The binder covers a mostly helical surface of the probable serine/threonine-protein kinase At5g41260 from Rosaceae, where acidic and polar side chains lie beside a short loop and a hydrophobic patch. The target sequence, which may be a single domain of the protein, is: MWTDQMQETLDSKKKGDSAFKHKDFRTTIECYSQFIDVGTMVSPTIFARRGLSYLMNGMPQEALNDATQAQVISPTWHIASYLQAAALSALGNGQ

The binder is an antibody Fv whose variable domains start as: VH: QVQLQESGPGLVKPSQTLSLTCTVSGYSITSSHLYNWIRQHPGKGLEWIGYISYSGSTNYNPSLKSRVTISRDTSKNQFSLKLSSVTAADTAVYYCARRYSSDIYWGQGTLVTVSS VL: DVVMTQSPLSLPVTLGQPASISCRSSQSFLHGNGILLLEWFQQRPGQSPRLLIYGLINRASGVPDRFSGSGSGTDFTLKISRVEAEDVGVYYCYQRSPGTFTFGQGTKLEIK

The predicted pose of the binder on its target:
Amino acid sequence: MWTDQMQETLDSKKKGDSAFKHKDFRTTIECYSQFIDVGTMVSPTIFARRGLSYLMNGMPQEALNDATQAQVISPTWHIASYLQAAALSALGNGQ
Amino acid sequence: QVQLQESGPGLVKPSQTLSLTCTVSGYSITSSHLYNWIRQHPGKGLEWIGYISYSGSTNYNPSLKSRVTISRDTSKNQFSLKLSSVTAADTAVYYCARRYSSDIYWGQGTLVTVSS
Amino acid sequence: DVVMTQSPLSLPVTLGQPASISCRSSQSFLHGNGILLLEWFQQRPGQSPRLLIYGLINRASGVPDRFSGSGSGTDFTLKISRVEAEDVGVYYCYQRSPGTFTFGQGTKLEIK
């Protein structure tokens, strides 16, 4: 049974996935933020992809926060660990 | 800079409809985010009323759903709350708030008193 | 519907000492899905609320690292490692589980 929130969540994910595939990181961040804010679903992939998009947009603290979220959901997921390391490197090296 | 400002009557009689408008400046309400109404009862805590999203989708607190309508006027960059059949229990400070990920911008709040 | 229950409701703390506020949900977040939607808000006297912690553990922008969030299942905690005078106010837990957003009743933190 679909609700309006579930439909909006799926629409946001669909738009975000397309934007991410085309390396439109600003649009990716916007669409995935809507997915997360509605809150009907939780996905480690969405956090990781928004995190990468933040990093590509020069926002390493936001990327670190999303990598952390992805690790909380999936502690052994290598992509989340890699993103966390990349974000920390950008922050800790005096960016 | 994004700003939110509540407006509407501060006094509403029982059984009438409470109507408030939030004017958003510095950002288009159709671009992204959730646009929330939240109230704070005197001497009590916060209560989420509902939101309207950037796409116009609405979501309401189930305890209030039968009495709540949230709508928007995109040409004025405003979103509004209507709460029908009010009683003294609806006396509260009413906030509008824009949610974008970890960013939340709150209005200053407006006291609405329901009294004869 | 999810009910969020905070304890204590009133918390007098000596300046410089740690503080801990508990929040319990009426529904278990058996999967990780709901845990990431647990948040903490601070409302200083005479101000609008502000977000402190989102996603259980992430500090919002400008929030000092003396604030930390933790928890699992139905039990969540906000900790302040060393209370400062500016920390006076009311703290709310907030959950955004599917479809419904719910505040706890609030915990008033005061300097004794």
């Amino acid at each position: 049974m679909w609700t309006d929130q579930m439909q909006e969540t799926l629409d946001s994910k669909k738009k975000g996935d397309s934007a991410f595939k085309h390396k439109d990181f600003r649009t990716t961040i916007e669409c995935y933020s809507q997915f997360i804010d509605v809150g009907t679903m939780v996905s480690p992939t969405i956090f990781a992809r928004r995190g990468l998009s933040y990093l590509m947009n020069g926002m390493p603290q936001e990327a670190l926060n999303d990598a952390t979220q992805a690790q909380v959901i999936s502690p052994t997921w290598h992509i989340a660990s890699y993103l966390q390391a990349a974000a920390l490197s950008a922050l800790g090296n005096g960016q | 800079q994004v700003q939110l400002q509540e407006s509407g009557p501060g006094l509403v009689k029982p059984s009438q409809t409470l109507s408030l408008t939030c004017t958003v400046s510095g950002y288009s309400i159709t671009s992204s985010h959730l646009y929330n109404w939240i109230r704070q009862h005197p001497g009590k805590g916060l209560e989420w009323i509902g939101y309207i999203s950037y796409s116009g989708s609405t979501n309401y607190n189930p305890s209030l759903k039968s009495r709540v309508t949230i709508s928007r006027d995109t040409s004025k960059n405003q979103f509004s709350l209507k709460l029908s059949s009010v009683t003294a229990a609806d006396t509260a400070v009413y906030y509008c708030a824009r949610r974008y990920s970890s960013d939340i911008y709150w209005g200053q709040g407006t006291l609405v008193t329901v009294s004869s | 519907d999810v009910v969020m229950t905070q304890s204590p409701l009133s918390l007098p703390v000596t300046l410089g000492q740690p503080a801990s506020i508990s929040c319990r949900s009426s529904q278990s977040f058996l999967h990780g899905n709901g845990i990431l939607l647990l948040e903490w808000f601070q409302q200083r006297p005479g101000q609008s609320p502000r977000l402190l912690i989102y996603g259980l553990i992430n500090r919002a922008s400008g929030v000092p690292d003396r604030f930390s969030g933790s928890g699992s299942g139905t039990d969540f905690t906000l900790k302040i490692s060393r209370v400062e005078a500016e920390d006076v106010g009311v703290y709310y837990c907030y959950q955004r589980s599917p479809g419904t957003f719910t505040f706890g009743q609030g915990t008033k933190l005061e300097i004794k």

All structures are computed, and each effect reflects how a prediction rates the interface rather than any measurement. Binder residues carry the prefix H: (heavy) or L: (light) and are numbered sequentially along each chain, not by an antibody scheme. Unprefixed residues belong to the target. Each mutant is made from, and compared with, the best design so far, called the template.

In the starting design, H:Ser53, H:Ser55 and H:Ser57 of CDR-H2 hydrogen bond to Glu8. H:Ser101 of CDR-H3 bonds to Asp37 and Arg50, and L:Arg96 of CDR-L3 to the Asp37 backbone. L:Leu36 of CDR-L1 rests on Val72 and Ile73, while CDR-L2 lies along Asn65, Thr68 and Gln69.

The first mutant, L:Leu37His with L:Arg96Lys, is predicted to weaken binding. The histidine sits more closely against Gly39 than the leucine does, but the lysine only grazes Asp37 and loses the hydrogen bond to its backbone. Since lysine keeps the positive charge, arginine's reach and hydrogen-bonding geometry may be what is missed. The starting design remains the template.

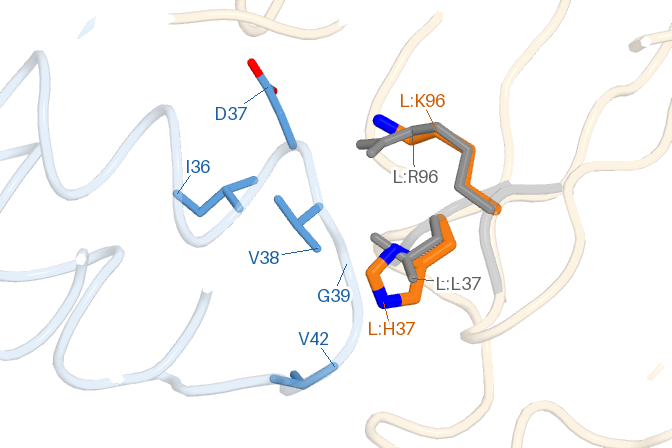
L:Arg96Lys and L:Leu37His beside Ile36, Asp37 and Gly39, with old side chains in gray, new ones in orange and target residues in blue. These views use one predicted model apiece and draw its polar contacts as dashes; the text follows the consensus of the predictions, so the two can differ.

Combining H:Ser57Thr, L:Leu37Tyr and L:Gly99Gln leaves predicted affinity about the same. The threonine trades a hydrogen bond to Glu8 for contact with Asp4 and Gln5, the tyrosine settles against Ile36 and Gly39, and the glutamine reaches Trp2. H:Tyr27 and H:Ser32 also gain bonds to Glu30. The added contacts bring no net benefit, and the mutations are not kept.

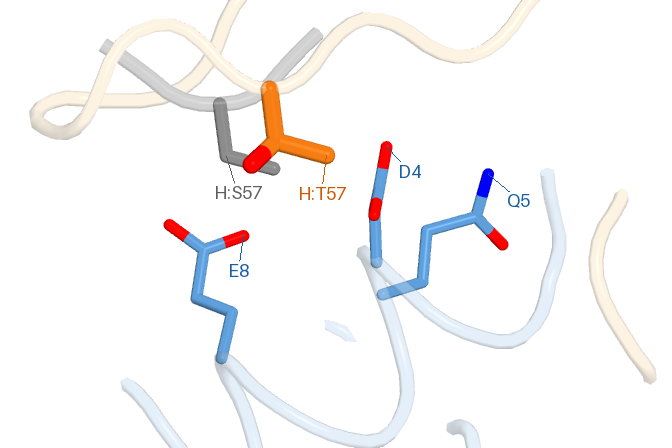
H:Ser57Thr with Asp4, Gln5 and Glu8.

A mutant carrying H:Tyr100His, L:Leu36Glu and L:Arg96Asn is expected to be a much weaker binder. It cannot be placed reliably on the target, so its contacts are unknown. Plausibly, a carboxylate is ill suited to the nonpolar Val72 and Ile73, and asparagine is too short to reach Asp37, although disturbing the tyrosine's contact with Ser33 may also contribute.

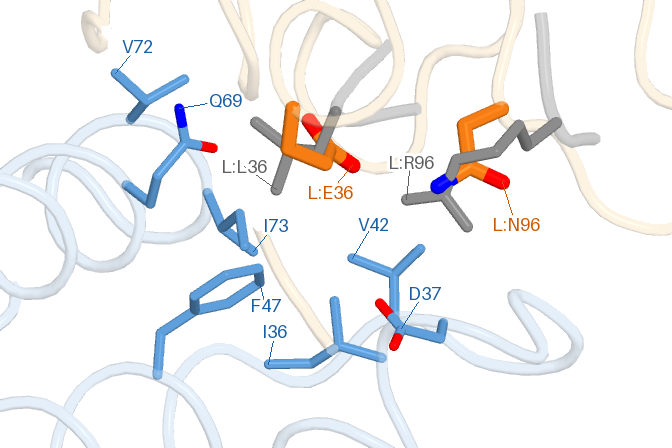
L:Leu36Glu and L:Arg96Asn with Asp37, Val72 and Ile73.

With H:Ser53Thr and L:Leu36Ser, predicted affinity increases. The threonine keeps the hydrogen bond to Glu8 and, with its extra methyl group, also packs against that residue. The serine still touches Ile73 but gives up Val72, which L:Ile57 now contacts, while H:Tyr51 gains packing and a hydrogen bond at Val38. A smaller residue in CDR-L1 may let the Fv seat better, though neither mutation is tested alone. Both enter the template.

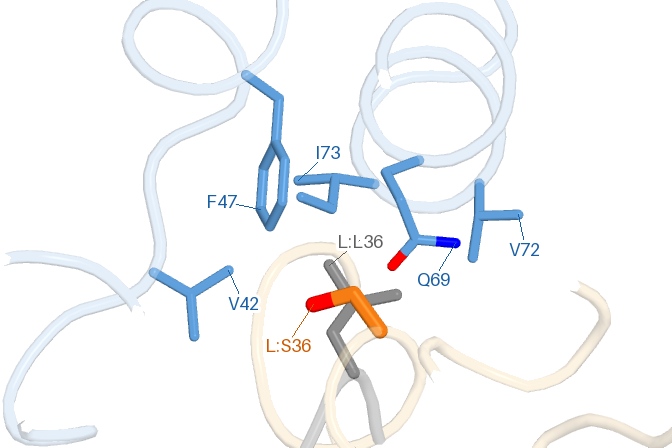
L:Leu36Ser among Val42, Phe47, Val72 and Ile73.

Together, H:Tyr54Phe, H:Ser55Gly and H:Tyr100Phe are predicted to strengthen binding. H:Phe54 loses the tyrosine's hydrogen bond to Gln34 but stays against it, and H:Gly55 bonds to Glu8 through its backbone. H:Phe100 extends its contact from Ser33 to Ile29 and Glu30, suggesting that a ring without a hydroxyl lies more easily along this helix. Elsewhere, H:Ser32 picks up a bond to Gln34, L:Tyr54 packs against Asn65, L:Leu37 shifts from Val42 to Gly39, and H:Asn59 leaves Gln5. All three mutations are carried forward.

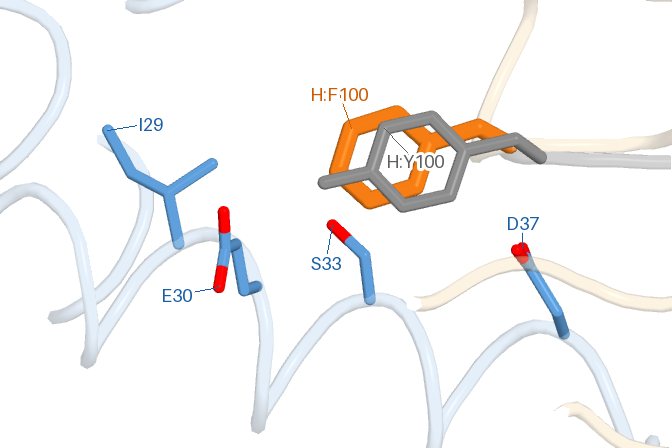
H:Tyr100Phe with Ile29, Glu30, Ser33 and Asp37.

For H:Leu34Phe, L:Leu56Lys and L:Phe101Leu, the predicted effect is strongly negative. The Fv adopts a different pose, in which H:Phe34 meets Ser33 and Gln34 as well as Asp37, L:Lys56 has no stable partner, and L:Leu101 only brushes Val38, where the phenylalanine packs. Extra bulk beside Asp37 and less beside Val38 may together upset the fit. The template is unchanged.

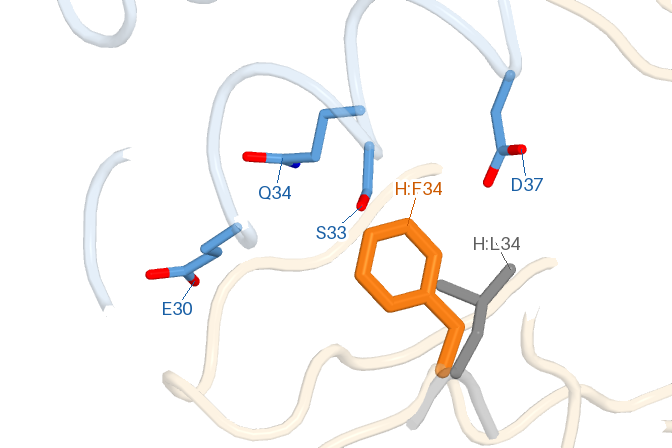
H:Leu34Phe with Ser33, Gln34 and Asp37, the old binder superimposed on the new pose.

Predicted affinity decreases sharply with H:Gly55Asn, H:Ser101Arg and L:Arg96Tyr. No trustworthy complex emerges, but the template suggests reasons. There, L:Arg96 now forms a salt bridge with Asp37 and bonds to the backbone of Ile36 and Asp37, an arrangement tyrosine cannot reproduce. Arginine in place of H:Ser101 would also bring a large, like-charged group toward Arg50.

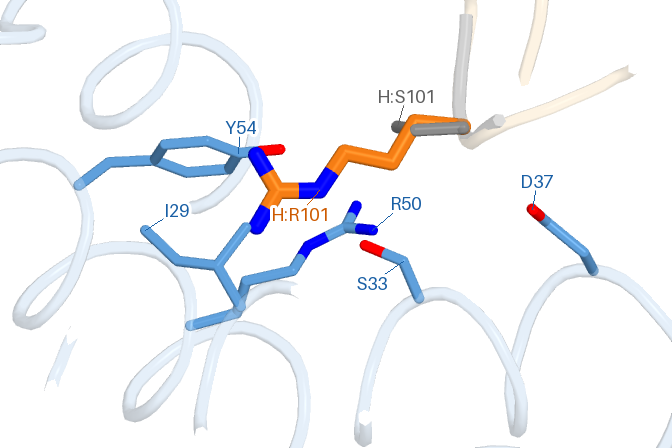
H:Ser101Arg with Ser33, Asp37 and Arg50, the mutant superimposed on the template's pose.

The CDR-L1 mutations L:Gly32Ile, L:Asn33Met and L:Ser36Ile are predicted to weaken binding greatly. Both isoleucines find hydrophobic partners, including Ile73, but the methionine lacks the asparagine's hydrogen bond to the Val42 backbone and its contact with Ile73. L:Ile35 leaves Val72, and the L:Arg96 salt bridge is lost. Adding nonpolar bulk here appears to be a poor substitute for a polar anchor and a close fit.

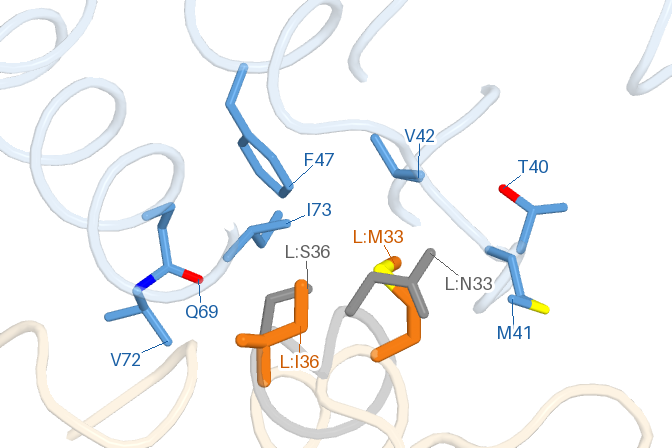
L:Asn33Met and L:Ser36Ile with Met41, Val42, Phe47, Val72 and Ile73.

Introducing H:Gly55Asn, H:Ser57Trp and L:Asn58Tyr is expected to give a much weaker binder. The local contacts do not explain this: both heavy-chain replacements bond to Glu8, and the tyrosine keeps the bond to the Asn65 backbone while adding Thr68. The cost may lie elsewhere, because H:Thr53 loses its bond to Glu8 and H:Ser101 its bond to Arg50, even as H:Asn59 and L:Ile35 form new ones.

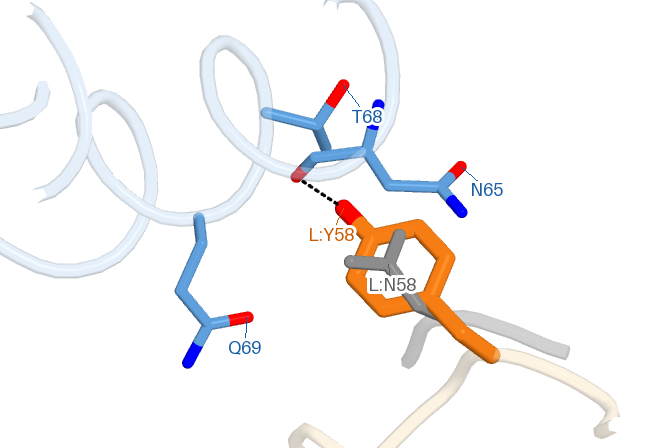
L:Asn58Tyr with Asn65, Thr68 and Gln69.

The predicted effect of H:Ser57Phe, L:Pro98Gln and L:Phe101Gly is roughly neutral. H:Phe57 replaces a hydrogen bond to Glu8 with packing across Asp4, Gln5 and Glu8. Contacts with Val38 and the Asp37 salt bridge disappear, but L:Gln98 and L:Gly99 form backbone-to-backbone bonds with Gly39. Removing proline frees a backbone amide, and the new pairing may offset the losses. The template is retained.

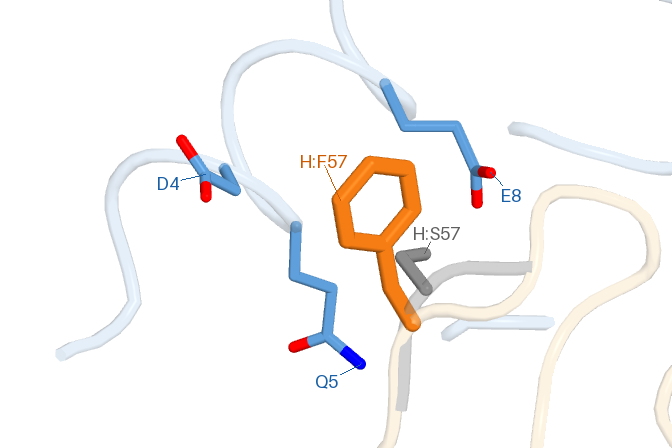
H:Ser57Phe with Asp4, Gln5 and Glu8.

Pairing L:His31Ala with L:Asn58His decreases predicted affinity. The alanine gives up only a glancing contact with Ile73, whereas L:His58 bonds to Gln69 instead of the Asn65 backbone. H:Ser101 also loses Arg50, and the packing of L:Tyr54 on Asn65 and L:Ile35 on Val72 lapses, which suggests a small shift spreading across the interface.

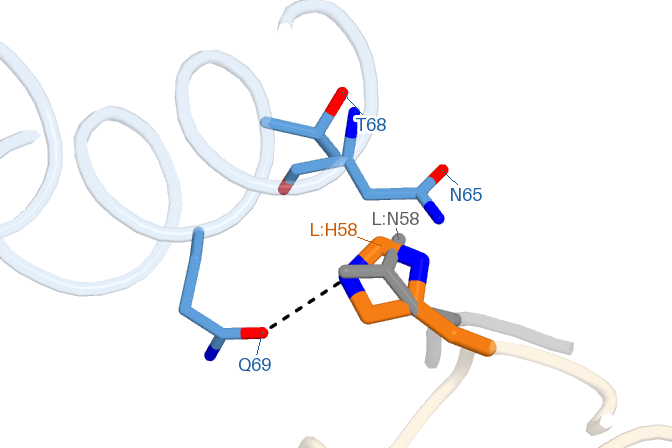
L:Asn58His beside Asn65, Thr68 and Gln69.

L:His31Met with L:Arg96His is predicted to weaken binding substantially. The first position is marginal to the interface before and after. At the second, histidine merely skims Ile36, Asp37 and Gly39, without the salt bridge or the bonds to the target backbone. Its shorter, mostly neutral side chain is therefore the likelier cause.

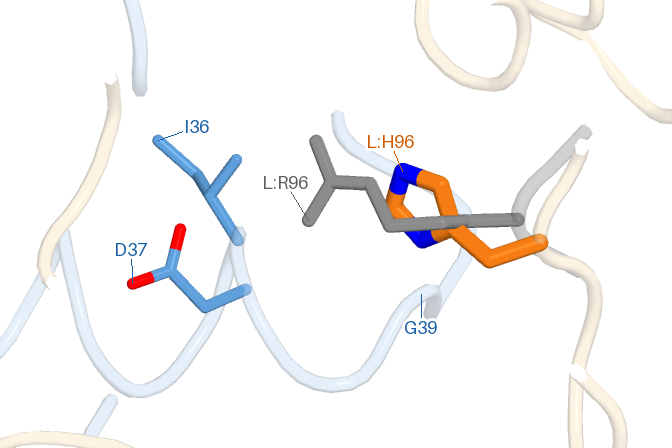
L:Arg96His with Ile36, Asp37 and Gly39.

The combination of H:Thr53Asn, H:Arg99Lys and L:Tyr54Trp has a large negative predicted effect. The pose changes: H:Asn53 bonds to Asp37 rather than Glu8, H:Lys99 makes no lasting contact, and the framework residue L:Trp54 lies on Thr68 and Gln69 rather than Asn65. The original hydrogen bonds, on separate parts of the site, may help to fix the orientation of the Fv.

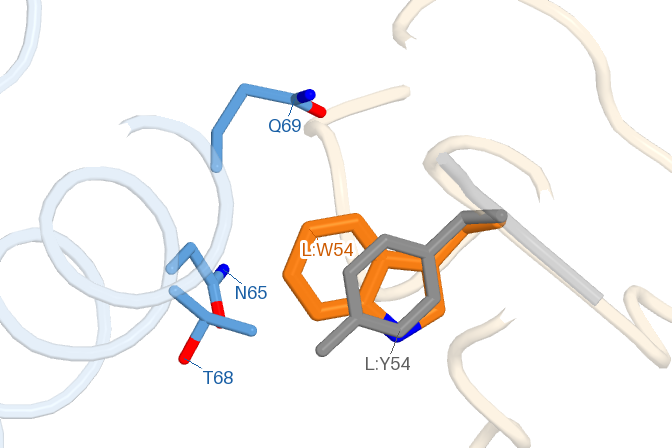
L:Tyr54Trp with Asn65, Thr68 and Gln69, the old binder superimposed on the new pose.

With H:Ser57Phe, H:Ser101Gly and L:Asn58Asp, the Fv is expected to be a far weaker binder. Glycine keeps the backbone bond to Asp37 but has no hydroxyl for Arg50, and the aspartate bonds to Gln69 in place of the Asn65 backbone. The L:Arg96 salt bridge also goes. Because H:Phe57 makes the same contacts as in the earlier neutral mutant, suspicion falls mainly on the other two mutations.

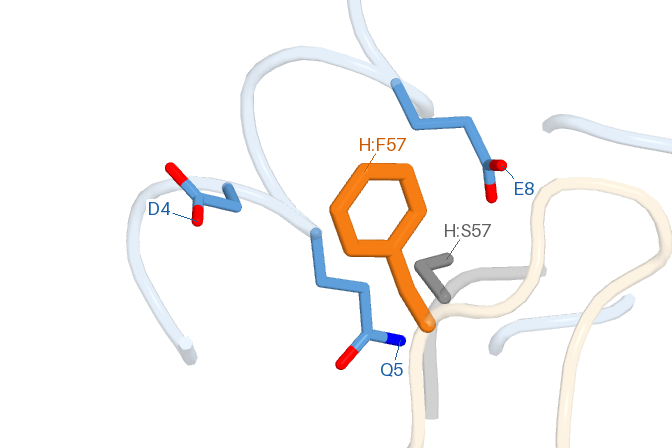
H:Ser57Phe beside Asp4, Gln5 and Glu8.

Predicted affinity decreases steeply for L:Ser97Gln with L:Phe101Met. The glutamine stays peripheral, the methionine only grazes Val38, and L:Tyr54 no longer packs against Asn65. A flexible chain may cover Val38 less well than a rigid ring. Glycine at this position is tolerated in the earlier mutant, but there it comes with new backbone bonds to Gly39 that may compensate.

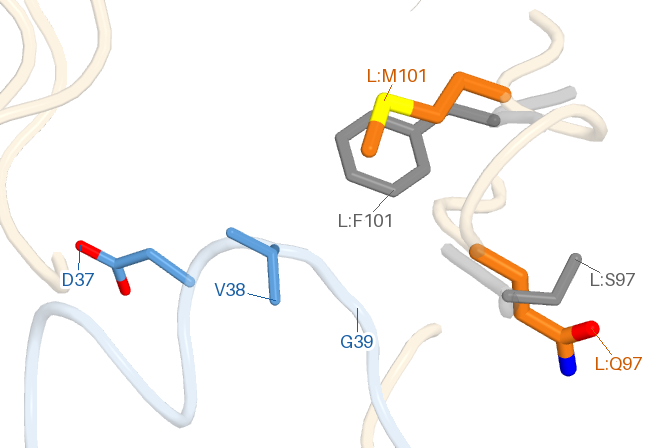
L:Phe101Met and L:Ser97Gln with Asp37, Val38 and Gly39.

H:Ser32Asp, L:Ser36Glu and L:Tyr54Lys are predicted to weaken binding severely. The complex is too uncertain for contacts to be read. Each mutation puts a charge where the template has a neutral contact, at Gln34, at Phe47 and Ile73, and at Asn65, respectively. The cost of burying such charges without partners is a reasonable, if unproven, explanation.

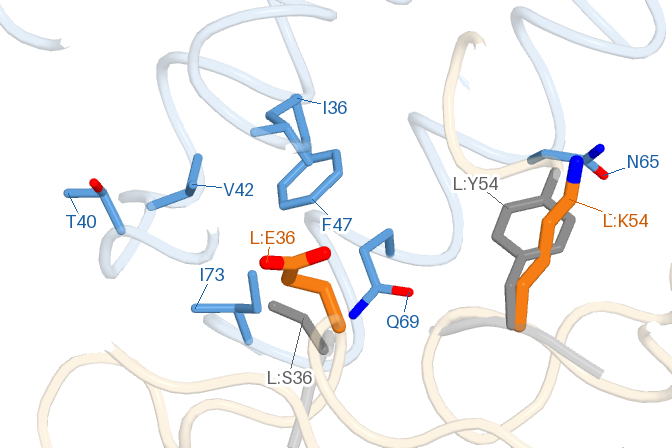
L:Ser36Glu and L:Tyr54Lys with Phe47, Asn65, Gln69 and Ile73.

For H:Leu34Tyr, H:Tyr51Ile and H:Arg99His, the predicted effect is again strongly negative. This mutant also lacks a dependable pose. Isoleucine cannot supply the side-chain hydrogen bonding of H:Tyr51, which bonds to Gln5 and rests on Val38. An aromatic ring replacing H:Leu34 may also crowd the region of Asp37, as suspected for phenylalanine.

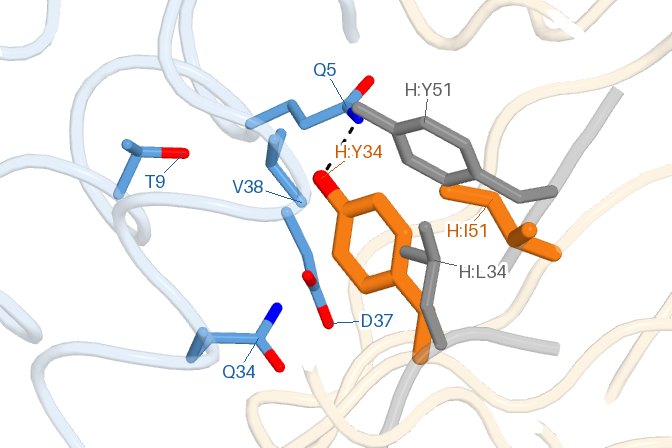
H:Leu34Tyr and H:Tyr51Ile with Gln5, Gln34, Asp37 and Val38.

A mutant with H:Tyr51Arg, H:Thr58Arg and L:Pro98Gly is expected to be a weaker binder. H:Arg51 preserves the bond to Gln5 but not the contact with Val38, while the other two positions contribute little contact before or after. L:Phe101 also leaves Val38, and the Asp37 salt bridge breaks. These losses seem to outweigh gains such as a bond from H:Asn59 to Gln5.

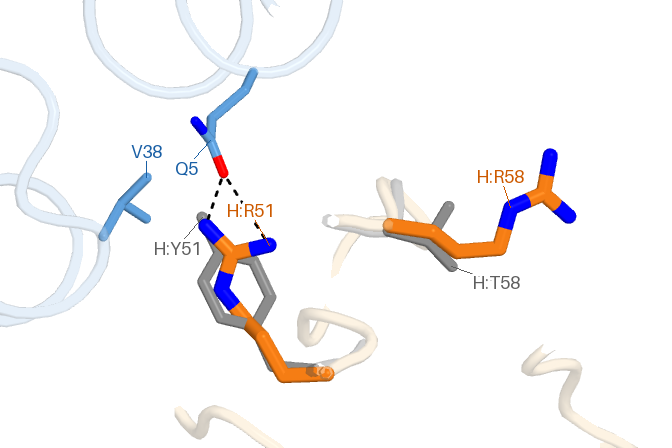
H:Tyr51Arg and H:Thr58Arg with Gln5 and Val38.

The best design overall thus carries H:Ser53Thr, H:Tyr54Phe, H:Ser55Gly, H:Tyr100Phe and L:Leu36Ser. It is predicted to bind much more strongly than the starting design, through a confidently modelled interface. Its sequence is: VH: QVQLQESGPGLVKPSQTLSLTCTVSGYSITSSHLYNWIRQHPGKGLEWIGYITFGGSTNYNPSLKSRVTISRDTSKNQFSLKLSSVTAADTAVYYCARRFSSDIYWGQGTLVTVSS VL: DVVMTQSPLSLPVTLGQPASISCRSSQSFLHGNGISLLEWFQQRPGQSPRLLIYGLINRASGVPDRFSGSGSGTDFTLKISRVEAEDVGVYYCYQRSPGTFTFGQGTKLEIK

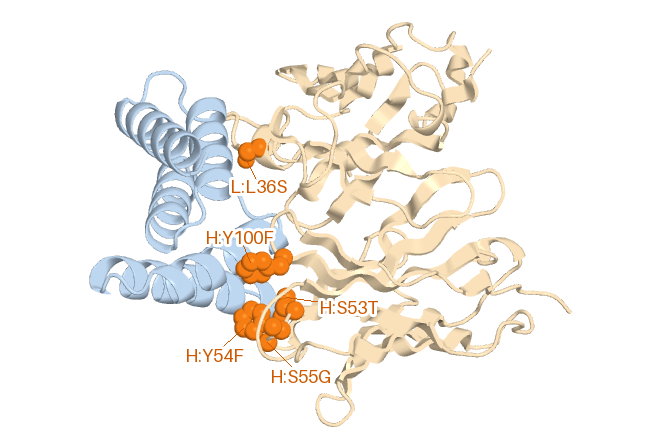
The whole final complex, with the target in pale blue, the binder in pale orange and side chains that differ from the start as orange spheres.

The predictions favor a binder anchored around Asp37, with L:Arg96 reaching the target backbone and the small, polar H:Ser101 linking Asp37 and Arg50. Every mutant that replaces either is predicted to bind more weakly, although mutations always come in groups, so individual roles remain inferences. Nearby, Val38 suits the aromatic rings of H:Tyr51 and L:Phe101, and the helix from Ile29 to Gln34 suits H:Phe100 and H:Phe54. Glu8 is served by compact hydrogen-bond donors, H:Thr53 and the backbone of H:Gly55, while H:Ser57 appears more open to change. On the light chain, the favored pattern is a small neutral L:Ser36 against Phe47 and Ile73, the amide of L:Asn33 at the Val42 backbone, and hydrogen bonds from L:Tyr54 and L:Asn58 to Asn65.

The predictions disfavor charge or added nonpolar bulk against the Phe47 and Ile73 patch, aromatic replacements for H:Leu34, a positive side chain facing Arg50, and uncovering Val38 without compensation. On this surface, they generally favor preserving well-placed hydrogen bonds over enlarging side chains to gain contact.